Nanobody design against a bacterial DUF2017 domain

A helical glutamine stands at the center of this site on a bacterial DUF2017 domain-containing protein, with a hydrophobic groove beside it. The binder is a nanobody of 118 residues. All structures and binding effects described here come from computation, and none has been measured in the laboratory.

Target: MIPFVRRADGVHLGMSSGERGVLTSLTEQLQQVLDGDLSSDPVAARMFPDAYRDDPDASAEFRRWTESDLVAQKTTNASTVHAWLTGARDGAFTSEDEQAWLRCLTDLRLTIADRLGIVDAATEAQSYGADTGVGLRDVYDWLGYVQEHLVETLTSAR

Starting nanobody: QVQLQESGGGLVQPGGSLRLSCIASGRTSRIDVMGWFRQVPGKERTFVSGIEVYGGSTYYVNSVKGRFTISRDRAKNTVYLQMNSLKPEDTAVYYCAAIGWLLGTTYWGQGTQVTVSS

Backbone model:
């Protein structure tokens, strides 16, 4: 299914019901990750790069404040995407919808990349944890396609 | 929270068949894969079979391919493992599992015993 469709009034969400189901599950899990204890989740390093690592004390204090604000922004983006996936929103994307989708897809891919890093080739060969990633690489690749298609669809708009 | 309830285990002769069932309840909207693991006493729990909730793709460990079939009844939120041509090495406690890809956690059932002996 084509994920996004350009129409006369703008860009619309395509996606099959199965594809929307997968994204709904991932988006709800992302919301739970963001609502949880991020200090203990390795994904935090991917989502919140330490711009002040040369000054650890200042960086730590500033990071706590900045992460709270960024968490709220990421949570809002995920909520917007979730509303589209569940039919609470429809029609043509606004500029805000486009940005929420681009940013949420990025956050999903960063989170999946972290989870795939836990399930590397050595871990997959030797441990129970390797099987928790069943199918996840295919989903990661699919989200890359979805994001590329969104960018292509948006850039065709003048 | 997800709650999983298995049934269908038992004692069977080599070459026999069993069908395991697992009913999921609770917040199942965040589950991407349901499946089965098994554990022999003194050893680690190992993957047997899994099915993607939304895509329907199925996965099997090599030792059960062609003998075991996983399926799902979407309406009943239930996953089945049809086990045919059972061998003594299939003897284990079988656990239903529900996996959320991003949460990094696996929800487990209480397990059901499968014993294959003559």
């Amino acid at each position: 299914m084509i994920p996004f469709v350009r129409r006369a009034d703008g860009v619309h969400l395509g996606m099959s019901s199965g594809e929307r189901g997968v994204l709904t599950s991932l988006t709800e899990q992302l919301q739970q990750v963001l609502d949880g204890d991020l200090s203990s989740d390795p994904v935090a390093a991917r989502m919140f790069p330490d711009a002040y690592r040369d000054d650890p004390d200042a960086s730590a204090e500033f990071r706590r404040w900045t992460e709270s604000d960024l968490v709220a922004q990421k949570t809002t983006n995920a909520s917007t995407v979730h509303a589209w996936l569940t039919g609470a929103r429809d029609g043509a994307f606004t500029s805000e919808d486009e940005q929420a989708w681009l940013r949420c897809l990025t956050d999903l891919r960063l989170t999946i990349a972290d989870r795939l890093g836990i399930v590397d080739a050595a871990t997959e060969a030797q441990s129970y944890g390797a099987d928790t990633g069943v199918g996840l690489r295919d989903v990661y690749d699919w989200l890359g396609y979805v994001q590329e298609h969104l960018v292509e669809t948006l850039t065709s708009a003048r | 929270q997800v709650q999983l309830q298995e049934s269908g285990g038992g004692l069977v002769q080599p070459g026999g068949s069993l069908r395991l069932s697992c009913i999921a309840s609770g917040r199942t909207s965040r589950i991407d894969v349901m499946g089965w693991f098994r554990q022999v006493p003194g050893k680690e729990r190992t993957f047997v079979s899994g099915i993607e909730v939304y895509g329907g793709s199925t996965y099997y460990v090599n030792s059960v391919k062609g003998r075991f079939t996983i399926s799902r009844d979407r309406a009943k939120n239930t996953v089945y493992l049809q086990m045919n041509s059972l061998k003594p090495e299939d003897t284990a406690v079988y656990y239903c599992a529900a996996i959320g890809w991003l949460l990094g956690t696996t929800y487990w059932g209480q397990g059901t015993q499968v014993t294959v002996s003559s």

Numbering runs sequentially along each chain, without an antibody scheme. The glutamine is the target's Q29. At the start it hydrogen-bonds to the binder's D32 side chain and to the backbone of binder residues 30 and 101 to 103. CDR3 lies in the groove, CDR1 meets the target's S25, E28 and Q32, and CDR2 reaches V22 and V134. Each round modifies the best design so far, called the template, and is compared with it.

Round 1. L102I changes a CDR3 leucine that rests among the target's L26, Q29, L30, T111 and I112. The replacement is computed to be strongly unfavorable. The variant cannot be placed reliably on the target. Branching closer to the backbone may fit poorly with the neighboring residues of this particular loop.

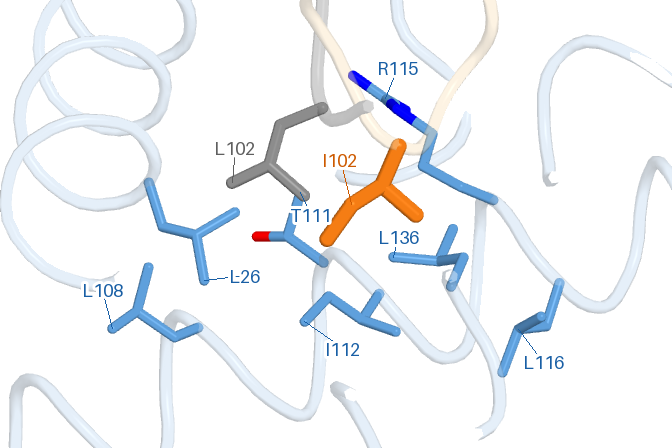
L102I overlaid on the template's pose near target L26, T111 and I112, with the old side chain gray, the new one orange and target residues blue. In every panel, a dashed line is a polar contact in that particular model; the discussion ignores those that don't recur across predictions.

Round 2. G55F puts a ring on a CDR2 glycine that has no consistent contact with the target. The modelled interaction gets stronger, and this becomes the template. F55 lies against the target's E19, V22 and W142, probably burying nonpolar surface that glycine leaves uncovered. The gain comes even though the binder's E52 now sits near the like-charged target D138.

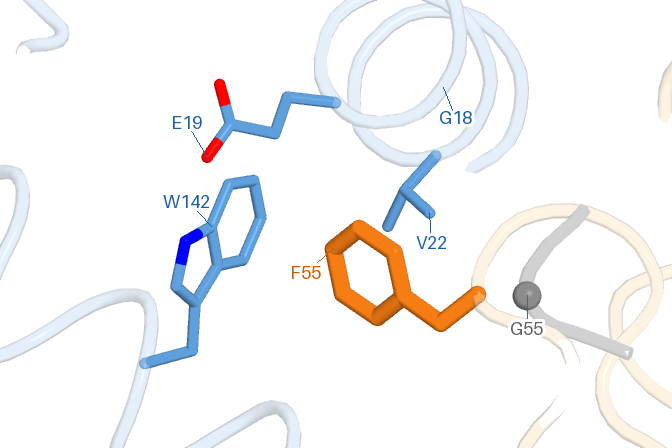
G55F beside target G18, E19, V22 and W142.

Round 3. S29K lengthens a CDR1 serine that hydrogen-bonds to the target's E28 and, through its backbone, to S25. Computed binding goes down sharply. The nanobody docks differently, with K29 touching the target's V119 and forming a salt bridge to E124. The original arrangement seems to need a short side chain here.

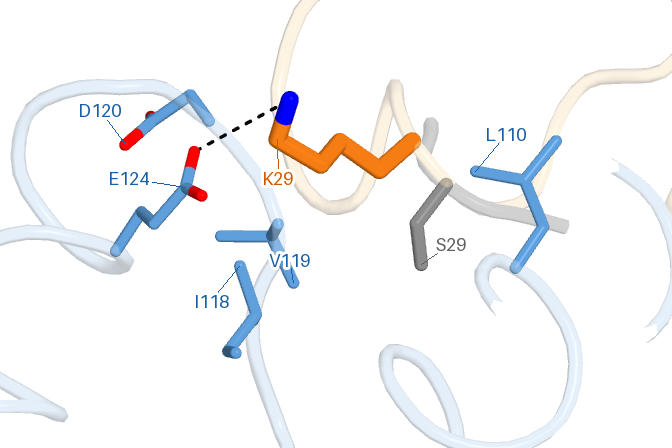
S29K near target V119 and E124, with the template binder overlaid on the variant's pose.

Round 4. R30I, I31L, W101F and L102I come together. In CDR1, R30 contacts the target's Q29 and Q32, while I31 grazes S25. In CDR3, W101 covers the target's V134, G135, L136 and V139, with L102 next to it in the groove. The variant scores above the template, and all four replacements are carried forward. F101 gives up V134 but reaches L26, I102 reaches L108, and the binder's R27 picks up a hydrogen bond to Q32 as residue 30 loses its own. No single replacement can take the credit. Isoleucine at 102 is now accommodated, unlike in round 1, perhaps because the smaller ring next door leaves it room.

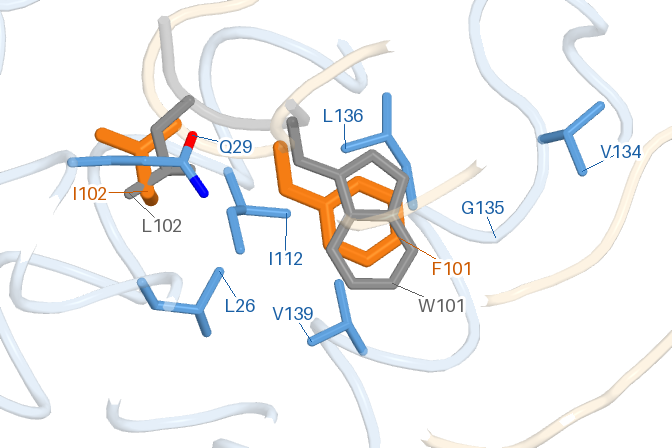
L102I and W101F among target L26, Q29, I112, L136 and V139.

Round 5. Y59F removes the hydroxyl from a CDR2 tyrosine that touches the target's V134 and hydrogen-bonds to D138. This is predicted to be harmful. F59 still covers V134 and adds G135, but it cannot donate a hydrogen bond to the aspartate, which likely explains the loss.

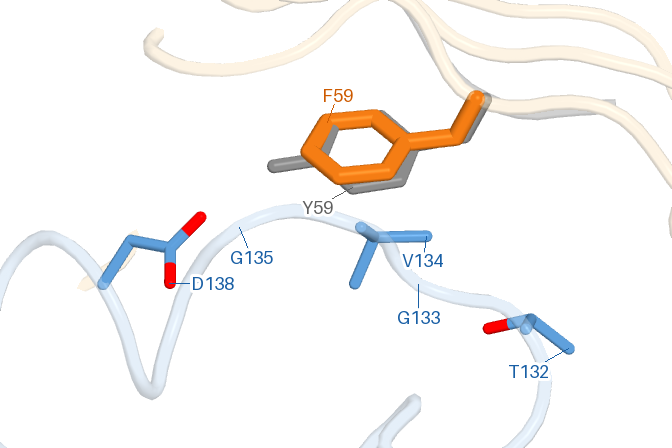
Y59F beside target V134, G135 and D138.

Round 6. S29V and L31Y in CDR1 accompany I99L and I102P in CDR3. S29 bonds to the target's S25 and E28, L31 and I99 only brush S25 and R115 respectively, and I102 sits in the groove. The variant scores far below the template. No dependable binding geometry emerges. The missing serine hydroxyl and the proline's constraint on the loop are both suspects, but they cannot be separated from the other changes.

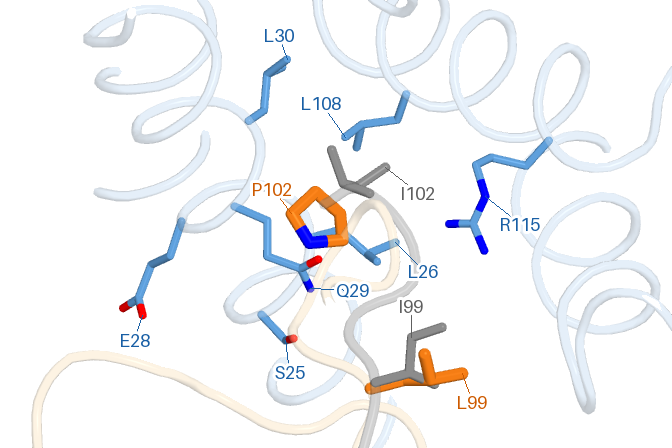
I102P and I99L overlaid on the template's pose near target L26, Q29, L108 and R115.

Round 7. G104S adds a small side chain to a CDR3 glycine in marginal contact with the target's R115. The modelled interaction gets much weaker. The nanobody shifts, S104 grazes the target's A51, and the binder's F47, Y59 and I102 lose their respective contacts with V134, D138 and L108. Glycine probably permits a turn or a close approach that serine does not.

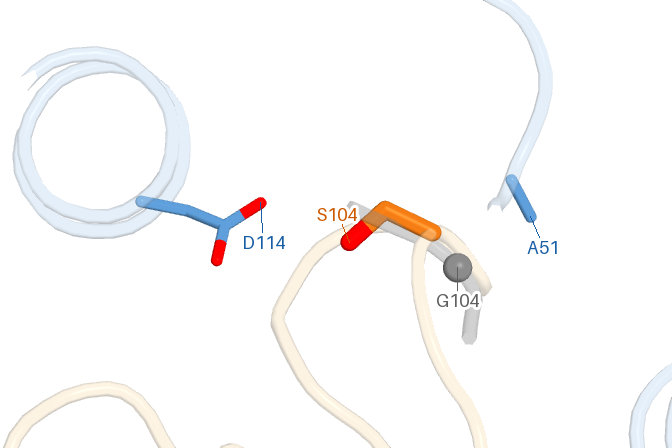
G104S near target A51 and D114, with the template binder overlaid on the variant's pose.

Round 8. Y54L replaces a CDR2 tyrosine lying over the target's G21, V22 and S25. It is predicted to be very harmful, and the model settles on no clear placement. A glycine leaves a flat patch on a helix, which a ring plausibly covers better than a branched leucine.

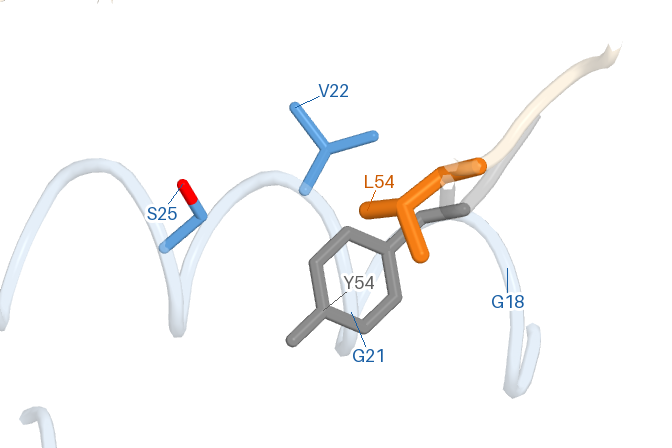
Y54L beside target G18, G21, V22 and S25.

Round 9. L103P alters a CDR3 leucine that touches the target's Q29 and Q32 and makes a backbone hydrogen bond to Q29. Computed binding goes down steeply, and the docking becomes uncertain. Proline has no amide hydrogen and restricts the backbone, so it may break up the loop's hold on the glutamine.

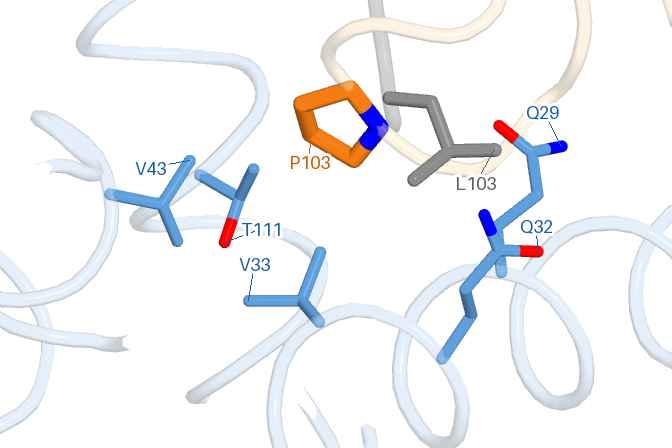
L103P overlaid on the template's pose near target Q29, Q32 and V33.

Round 10. I30Y enlarges the CDR1 isoleucine that rests against the target's Q29 and bonds to it through the backbone. The replacement is computed to be highly unfavorable. Y30 keeps these contacts and extends to the target's E28 and Q32, hydrogen-bonding to the latter, while the binder's R27 loses its bond to Q32. Competition with R27 may contribute, though the contacts hardly explain so large a drop.

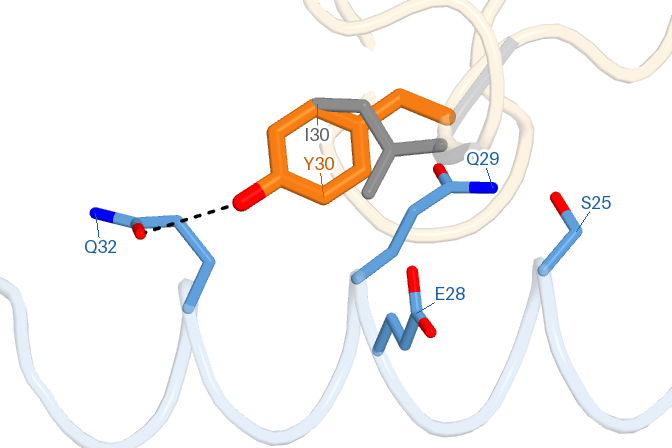
I30Y beside target S25, E28, Q29 and Q32.

Round 11. R27T, S29E and I30R remodel CDR1, and I102T changes CDR3. The original residues contact, in order, the target's Q32, S25 and E28, Q29, and the groove. This combination scores far below the template and yields no trustworthy complex. A glutamate facing the target's E28 could be repelled, and threonine brings a hydroxyl into nonpolar surroundings, but neither effect is isolated.

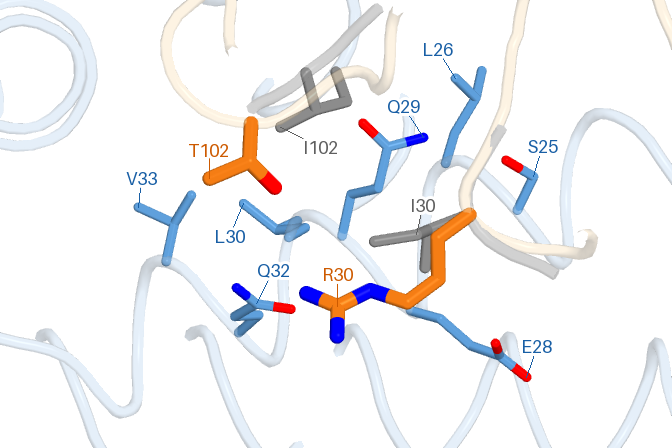
I102T and I30R overlaid on the template's pose near target L26, E28, Q29 and L30.

Round 12. F101E exchanges the CDR3 ring that contacts the target's L26, G135, L136 and V139 for an acid. The modelled interaction becomes far weaker, with no reliable orientation for the nanobody. Burying a carboxylate among these residues is presumably costly, even with the target's R115 nearby.

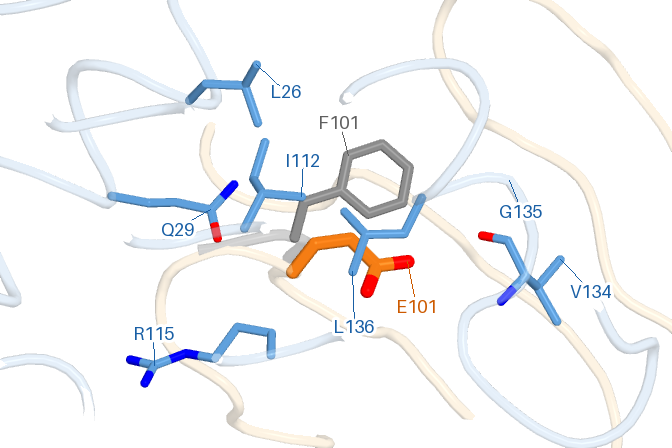
F101E among target L26, I112, R115 and L136.

Round 13. I102D places an aspartate where the CDR3 isoleucine meets the target's L26, Q29, L108, T111 and I112. Computed binding falls a long way, and the binder's position is left unresolved. This largely nonpolar pocket probably cannot repay the cost of stripping water from a charge.

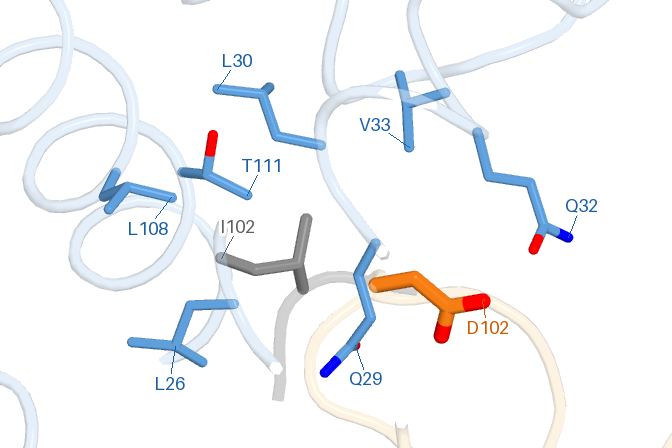
I102D overlaid on the template's pose near target L26, L30, L108 and T111.

Round 14. R27A truncates the CDR1 arginine that hydrogen-bonds to the target's Q32. The change is computed to be unfavorable. A27 has no lasting contact with the target, and small gains by CDR3 at T132 and R115 do not compensate. A long polar side chain seems useful at this edge of the site.

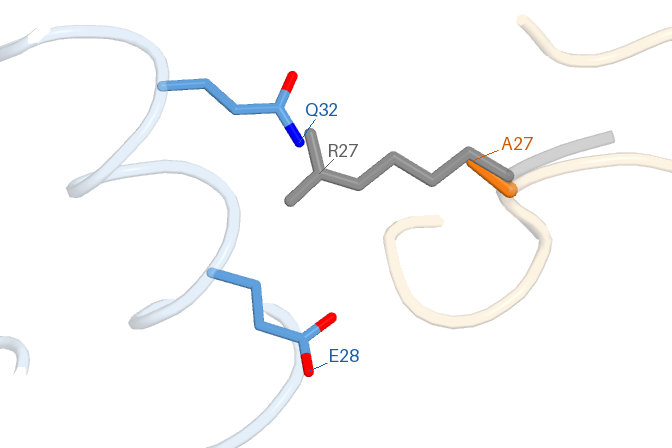
R27A near target E28 and Q32.

Round 15. G100L fills out a CDR3 glycine that only skims the target's Q29 and R115. It is predicted to be helpful and joins the template. L100 settles against the target's Q29. Elsewhere the binder's R27 gains a salt bridge to E28, I30 a backbone bond to S25, and Y59 a contact with G135. The leucine may both shelter the glutamine and seat the neighboring loops more closely.

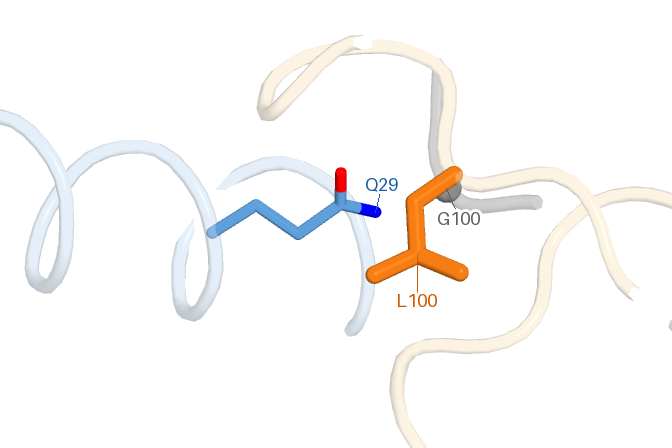
G100L beside target Q29.

Round 16. I30R restores the starting arginine in place of the CDR1 isoleucine, which now touches the target's Q29 and has backbone bonds to S25 and Q29. The variant scores far below the template. R30 forms a salt bridge with the target's E28 but leaves Q29, and the binder's R27 loses both E28 and Q32. Like tyrosine in round 10, a long side chain here appears to displace R27.

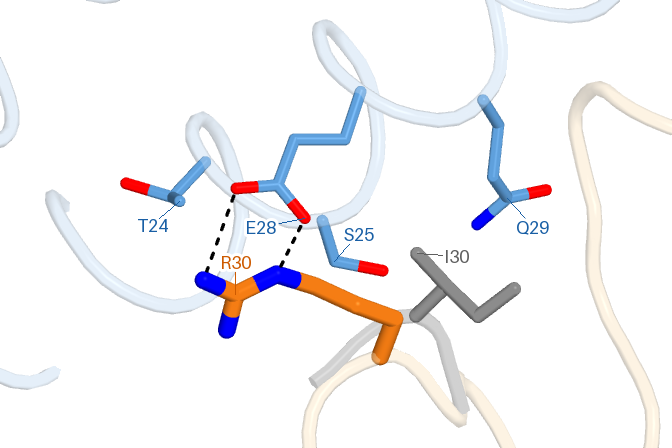
I30R beside target S25, E28 and Q29.

Round 17. L31D in CDR1 is combined with F101A, I102V and T106S in CDR3. L31 and T106 lightly touch the target's S25 and T132 respectively, while F101 and I102 fill the groove. The set is predicted to be very harmful. The nanobody shifts, and CDR1 loses contacts with the target's Q29 and Q32. V102 keeps the isoleucine's partners, whereas A101 touches I112 and no longer covers L26, G135, L136 or V139. The missing ring is a likely cause, though it is not tested alone.

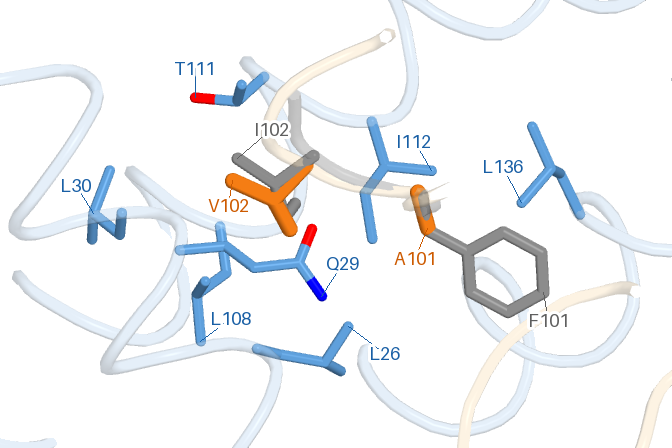
I102V and F101A among target L26, L30, L108, I112 and L136.

Round 18. E52D and F55I in CDR2 come with L103V and T106L in CDR3. E52 has no regular partner, F55 contacts the target's G18, E19, V22 and W142, L103 meets Q29 and Q32, and T106 brushes T132. Computed binding goes down. I55 loses E19 and W142, V103 loses Q32, and D52 remains unpaired. Together, these losses probably outweigh the firmer contact of L106 with T132.

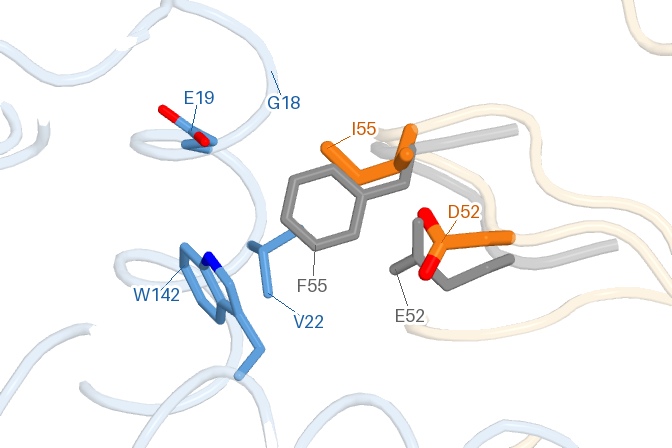
F55I and E52D near target G18, E19, V22 and W142.

The best design overall is the template from round 15, carrying R30I, I31L, G55F, G100L, W101F and L102I. It scores far above the starting nanobody, and its interface is predicted with confidence.

Final nanobody: QVQLQESGGGLVQPGGSLRLSCIASGRTSILDVMGWFRQVPGKERTFVSGIEVYFGSTYYVNSVKGRFTISRDRAKNTVYLQMNSLKPEDTAVYYCAAILFILGTTYWGQGTQVTVSS

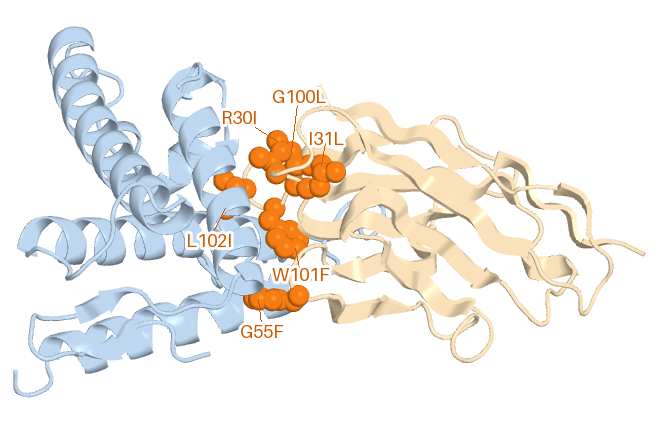
The final complex, with the target pale blue, the binder pale orange and the side chains that differ from the start as orange spheres.

The predictions favor a binder that surrounds the target's Q29 with hydrogen bonds, from the D32 side chain and the backbone of residues 30 and 101 to 103, and fills the adjacent groove with hydrophobic side chains. In CDR3 that means leucines at 100 and 103, phenylalanine at 101 and isoleucine at 102, whose fit depends on its context, followed by glycine at 104. CDR2 does best with rings at 54 and 55 over the target's G21, V22 and W142, and a tyrosine at 59 whose hydroxyl reaches D138. In CDR1, arginine at 27 and serine at 29 serve the polar rim around the target's E28 and Q32, with a compact isoleucine at 30.

The same predictions argue against acids in the groove, proline in the CDR3 stretch that holds Q29, trimming the aromatic rings, and long side chains at binder positions 29 and 30. A new salt bridge or hydrogen bond is a poor bargain here when it displaces the contacts around it.